Designing a minibinder for an arrestin-like domain

The binder covers a surface of strands and adjoining loops, where aromatic and aliphatic side chains lie beside charged ones. This surface belongs to an arrestin-like N-terminal domain-containing protein from Planctomycetota.

Target sequence: MARLRTIVSHRRLSGRPAAGVKSEARVVIRFDRGGRTYFPGETLGGEYRIEGLWPEDIRAVELSVLWHTEGKGDEDLAVHHFQRIPPDDFEMHGPPTGQFETVLPNSPLSYEGVTIKLRWCVRVRVFPRRGKEVVGEAGFRLGNLPAVEASWP

Starting binder sequence: HDPELDRLVREVAEIFEELAEELQEAAEEAKGNPELRAQVDELHRVLLKADINYKDALRGAKNVAEKIEAARPMIVLQKVIRKVLRKLMKAAQ

Predicted starting complex, target first:
Amino acid sequence: MARLRTIVSHRRLSGRPAAGVKSEARVVIRFDRGGRTYFPGETLGGEYRIEGLWPEDIRAVELSVLWHTEGKGDEDLAVHHFQRIPPDDFEMHGPPTGQFETVLPNSPLSYEGVTIKLRWCVRVRVFPRRGKEVVGEAGFRLGNLPAVEASWP
Amino acid sequence: HDPELDRLVREVAEIFEELAEELQEAAEEAKGNPELRAQVDELHRVLLKADINYKDALRGAKNVAEKIEAARPMIVLQKVIRKVLRKLMKAAQ
Repeated sequence: MARLRTIVSHRRLSGRPAAGVKSEARVVIRFDRGGRTYFPGETLGGEYRIEGLWPEDIRAVELSVLWHTEGKGDEDLAVHHFQRIPPDDFEMHGPPTGQFETVLPNSPLSYEGVTIKLRWCVRVRVFPRRGKEVVGEAGFRLGNLPAVEASWP
Repeated sequence: HDPELDRLVREVAEIFEELAEELQEAAEEAKGNPELRAQVDELHRVLLKADINYKDALRGAKNVAEKIEAARPMIVLQKVIRKVLRKLMKAAQ
């Protein structure tokens, strides 16, 4: 049994629009494990579900397992695992859901510093046939600092 | 023995030597600026930790593909560290 972590990207979650209300589209991502910490060589797995969009309204889905750096103005990223899901796969498989699985690398490890941060996530980008892309992310941590490397500044 | 792996390993080593030198020079330039010096020292520690993990990954890899998987992200990370360092030093002028 796996615990799931979910990141939802949404501009207005609690807002109440006027008449003709419809749900805004979002992506729900859940990991197979309950914990958010992984170590090199472990398998990262989970599933995603696309809400608020019909399968026929989806042009494509892109799933990335990636790391990115944050610091001094810019964000840089690198992709470890990538999947592109064409619309035919969703129509054949029913509701807009999917699974992902990849063996995590030995480097780079997650790092939460002052000058630079290195963060891992699963990112799902949904490209509707009409309208803006919908993005969901779920963060996780890769590895631990060994005691030798976890030293004072 | 794989020519592509050999090239990537050499590139990691070349960038490491260059960047370590840049970090040492930046630390010298930051002597009168404790905040800047702390930031440079942090980047240096990140580089050194990443290098250790990279070398451990090479030693533990089962095949050429796994070694390449270690080397490519290391090059990206090294270049990011260099970019951050250069922005820090430019902002301090």

The 93-residue binder initially meets the target through helices 2 and 3. Every structure and binding effect described here is predicted by computation, not measured. Each trial is compared with the baseline, the best design up to that point.

1. What happens with A57V/L88F, which enlarges a side chain on each of helices 2 and 3? Prediction: binding is much weaker. In the baseline, binder A57 rests against target N106, and binder L88 against target K72. The variant cannot be placed reliably on the target. Crowding is a possible cause, but neither mutation can be blamed separately.

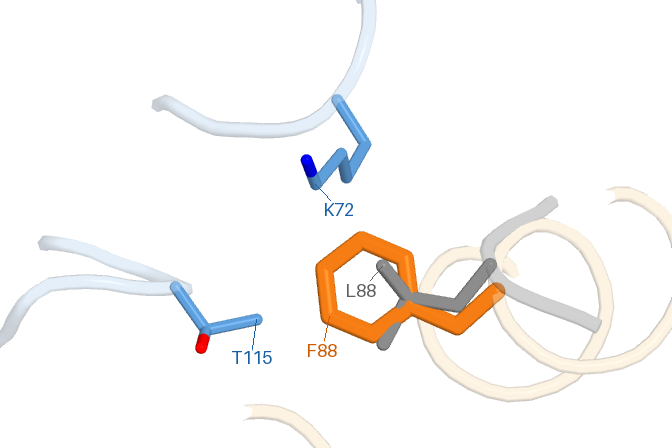
L88F is overlaid on the baseline pose near target K72 and T115, with the old side chain gray, the new one orange and target residues blue. The close-ups each come from a single predicted structure, whose polar contacts are dashed; the description keeps to bonds found in a majority of the models.

2. How does K49G, which removes a side chain from helix 2, affect binding? Prediction: the effect is negative. The lysine lies against target E149, whereas glycine only grazes target L145. The binder shifts, and its L77 loses contact with target L118. Glycine offers little packing surface and may also loosen the helix.

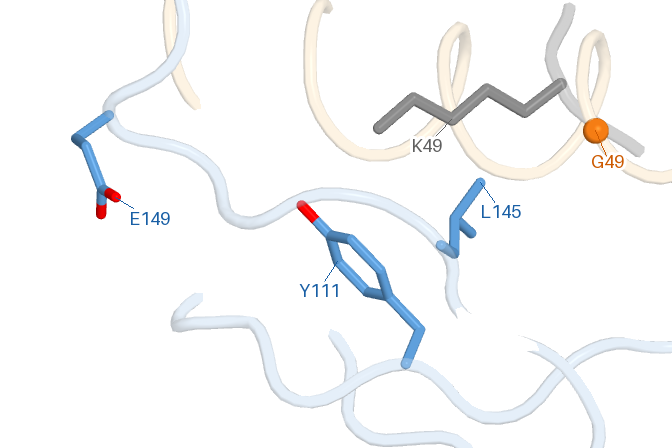
K49G is shown with target Y111, L145 and E149.

3. What does one extra carbon do in V84I, on helix 3? Prediction: binding is much stronger. Valine meets target K72, while isoleucine also reaches G71 and I116. The longer branch probably fills spare room beside the hydrophobic I116. V84I joins the baseline.

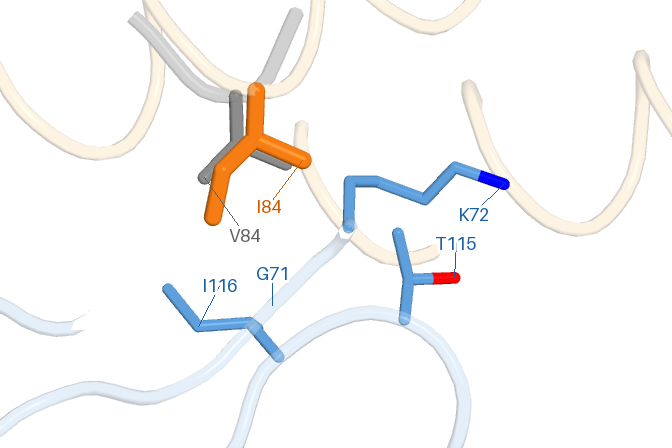
V84I is shown with target G71, K72, T115 and I116.

4. What follows from L43Y, which puts an aromatic ring on helix 2? Prediction: the effect is strongly negative. The leucine nestles against target T115 and I116, and with tyrosine no dependable binding arrangement emerges. This spot may lack room for a rigid ring with a polar tip.

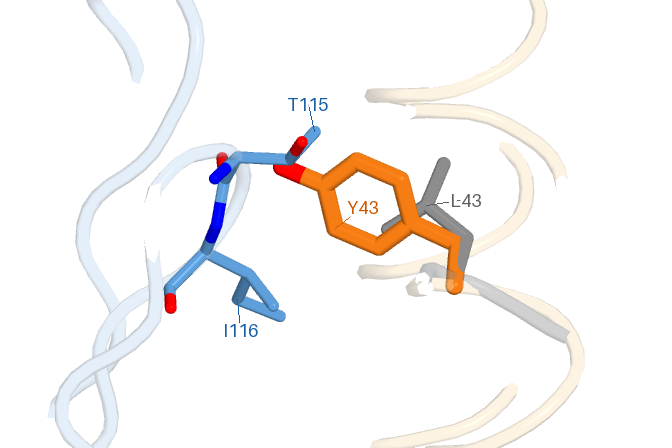
L43Y is overlaid on the baseline pose beside target T115 and I116.

5. How does the binder fare with K49A, which leaves just a methyl group? Prediction: binding is stronger. In this baseline the lysine has no consistent partner, whereas alanine tucks against target L145, P146 and V148. Binder L23, Q24 and A27 on helix 1 also gain contact with target W152, although binder I84 loses target K72. A small, helix-favoring residue may let this nonpolar loop settle closer. K49A is carried forward.

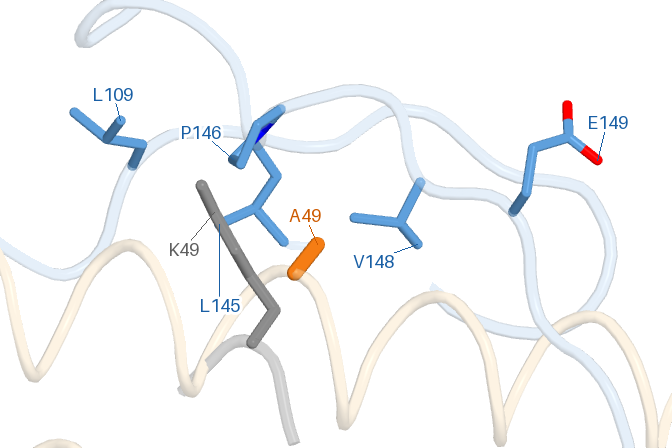
K49A is shown with target L109, L145, P146, V148 and E149.

6. What if A49M puts a long, flexible nonpolar side chain there? Prediction: the mutation impairs binding. Methionine contacts target Y111 in place of L145, P146 and V148. Binder N53 loses its hydrogen bond to the backbone of target L109, and binder I52 and P73 lose target P146 and W67, respectively. The added length seems to disturb the surrounding fit.

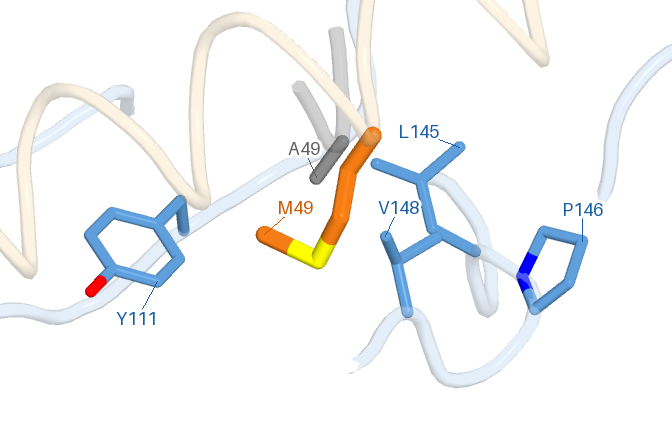
A49M is shown with target Y111, L145, P146 and V148.

7. What is the effect of L88P, near the end of helix 3? Prediction: binding is far weaker. The leucine lies against target K72, and the variant has no trustworthy placement. Proline lacks the backbone hydrogen bond donor that a helix uses, so it may distort this segment as well as remove leucine's packing.

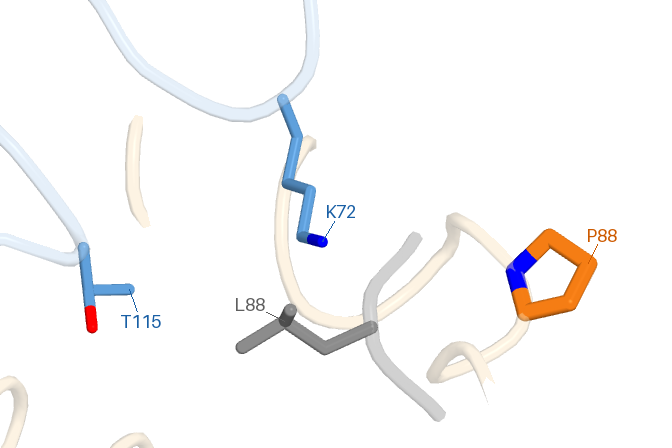
L88P is overlaid on the baseline pose near target K72 and T115.

8. Does reversing a charge on helix 2 with R37E matter? Prediction: binding is about the same. The arginine only brushes target W152, and glutamate finds no lasting partner, which suggests a peripheral position. Binder I84 regains target K72, while binder D41 loses its hydrogen bond to target W152. The baseline keeps R37.

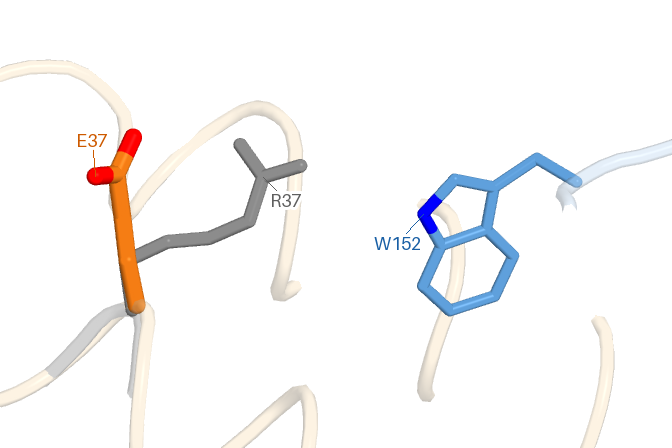
R37E is shown with target W152.

9. How does a phenyl ring on helix 2 behave in A49F? Prediction: its effect is negative. Phenylalanine keeps target L145 but trades P146 and V148 for L109 and W152. Binder L23, Q24 and A27 all lose target W152, so the ring appears to make its contacts at the expense of helix 1.

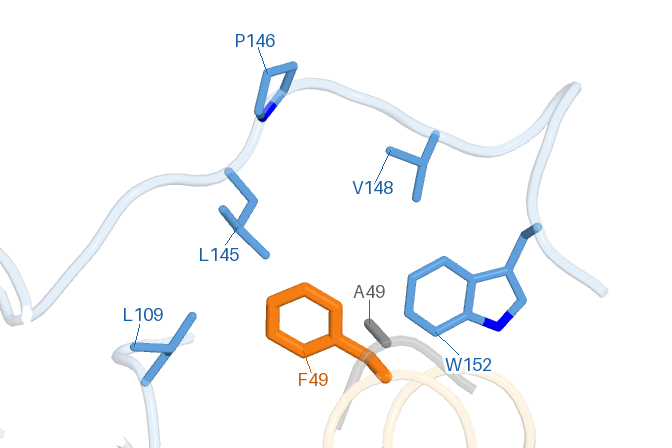
A49F is shown with target L109, L145, P146, V148 and W152.

10. What about a phenyl ring on helix 1, through L23F? Prediction: the effect is neutral. Both side chains lean on target W152, while binder Q24 loses its contact with that tryptophan. Either hydrophobic residue seems to serve, and L23 stays.

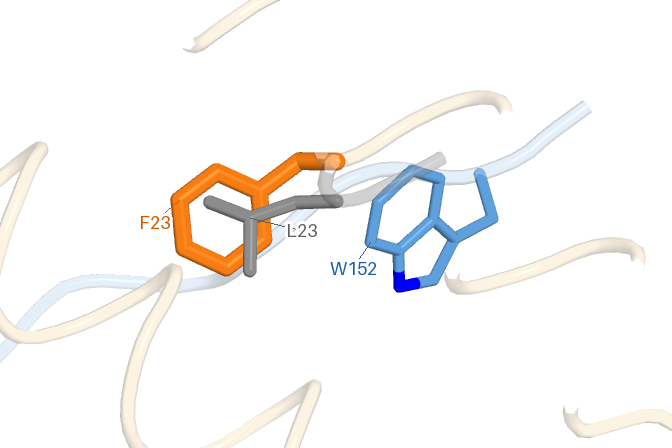
L23F is shown with target W152.

11. What comes of A20F/I52W, which adds aromatic bulk to helices 1 and 2? Prediction: binding is weaker. Binder F20 rests on target W152, which alanine only skims, and binder W52 meets target P146 as isoleucine does. Binder E69 also gains target P105. These contacts do not explain the decline, and the two mutations' effects cannot be separated.

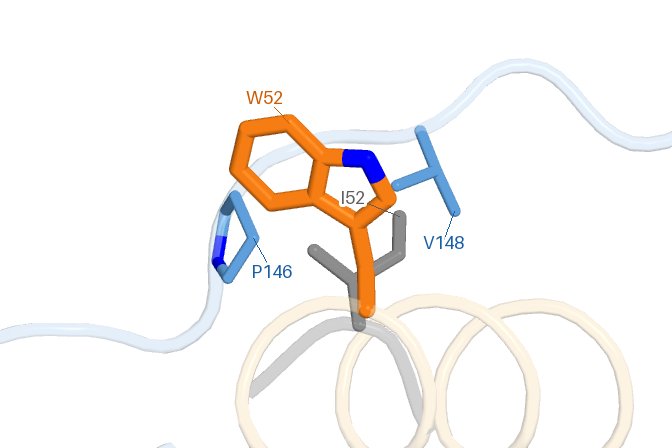
I52W is shown with target P146 and V148.

12. How does P73S/V80A, with smaller residues on helix 3, compare? Prediction: the pair improves binding. Binder position 73 still meets target W67, and position 80 still meets target T69 and D76. Binder E69 gains a hydrogen bond to target H80, and binder I84 regains target K72. Replacing proline and a branched valine may let the helix seat better, though neither mutation is tested alone. Both enter the baseline.

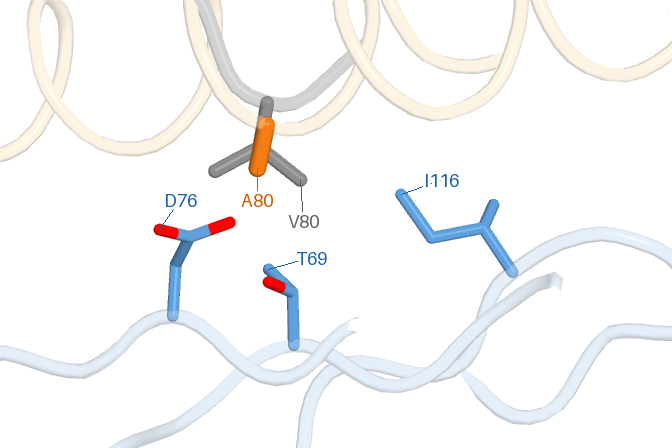
V80A is shown with target T69, D76 and I116.

13. What results from V46E/L88I, which adds a charge to helix 2 and moves a side-chain branch on helix 3? Prediction: the pair greatly impairs binding. In the baseline, binder V46 sits against target Y111 and I116, and binder L88 against target K72. The variant yields no reliable model of the complex. Burying glutamate among hydrophobic groups is plausibly costly, but L88I may contribute too.

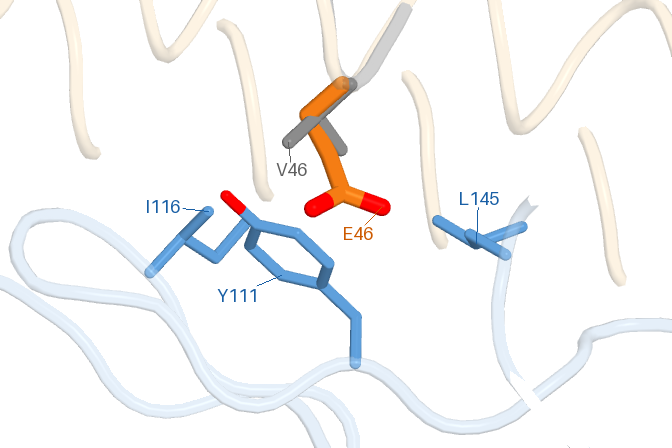
V46E is overlaid on the baseline pose with target Y111, I116 and L145.

14. What does exchanging rings with H44Y do on helix 2? Prediction: binding is essentially unchanged. Tyrosine covers target A150 and W152 just as histidine does, while binder L48 loses target A150. The rings appear interchangeable here, and the baseline retains H44.

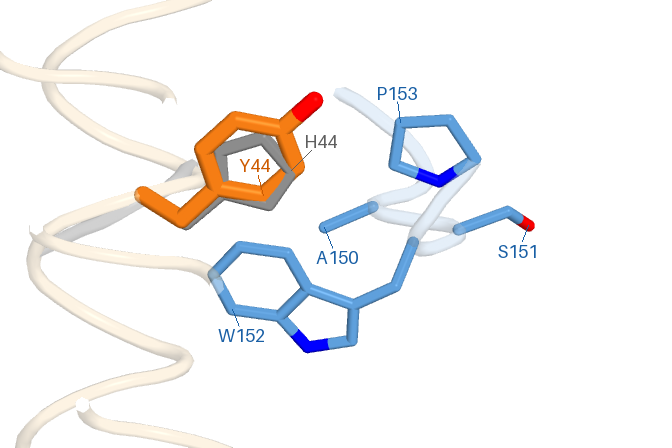
H44Y is shown with target A150, S151, W152 and P153.

15. What if R37V replaces a charge on helix 2 with a short nonpolar group? Prediction: there is no appreciable effect. Arginine's glancing contact with target W152 disappears, and valine makes no stable contact, again suggesting that this position contributes little. The mutation is not kept.

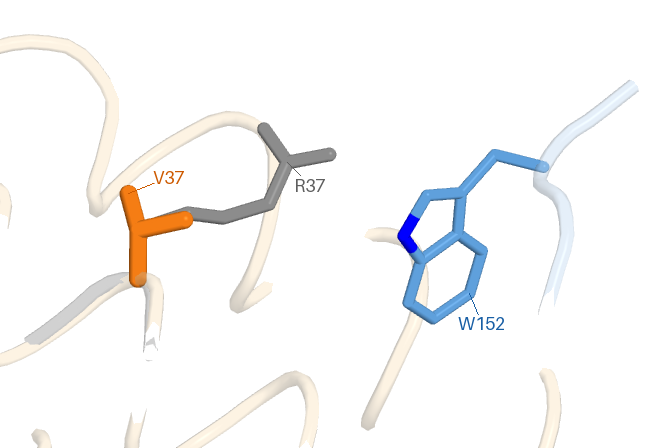
R37V is shown with target W152.

16. Does side-chain shape matter in I52L, on helix 2? Prediction: binding stays much the same. In this baseline the isoleucine only skims target P146 and V148, and leucine just grazes V148. Binder Q24 gains target P153. Such light packing at position 52 probably makes little distinction between the isomers, and the baseline stands.

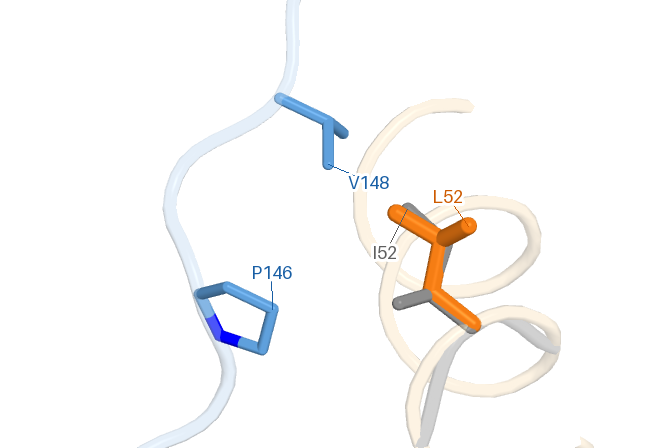
I52L is shown with target P146 and V148.

The best design overall is K49A/P73S/V80A/V84I, from trial 12. Its predicted binding is much stronger than that of the start, and its interface is modelled with confidence.

Final binder sequence: HDPELDRLVREVAEIFEELAEELQEAAEEAKGNPELRAQVDELHRVLLAADINYKDALRGAKNVAEKIEAARSMIVLQKAIRKILRKLMKAAQ

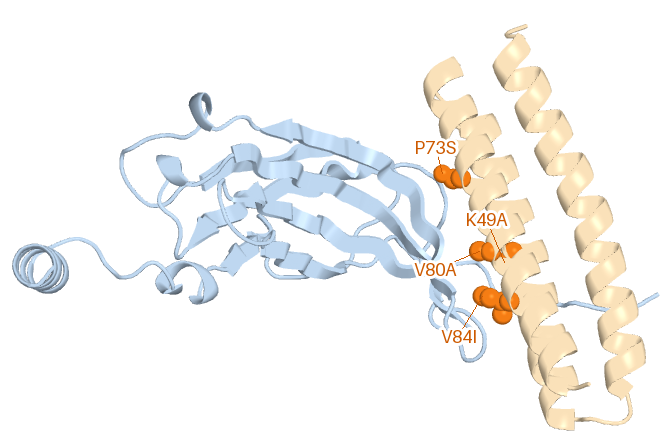
The final complex is shown with the target pale blue, the binder pale orange and the side chains of K49A/P73S/V80A/V84I as orange spheres.

On binder helix 2, the predictions favor aliphatic side chains at L43 and V46, against the target patch of Y111, T115 and I116. At position 49 they favor alanine, which fits against target L145, P146 and V148. Binder E42 hydrogen bonds to target Y111 and T115, and binder N53 to the backbone of target N106 and L109, though neither is varied. Target W152 is covered by helix 1 and binder H44, with some latitude at binder positions 23 and 44.

On helix 3, the predictions favor isoleucine at 84, reaching target I116, and the small pair S73 and A80. The best design also keeps V76 and L77 against target W67, L88 against target K72, and salt bridges from K83 and K87 to target D76 and D74. The predictions argue against tyrosine at binder position 43, glycine or long and bulky side chains at 49, and proline at 88. They also disfavor A57V/L88F, A20F/I52W and V46E/L88I, each judged only as a pair.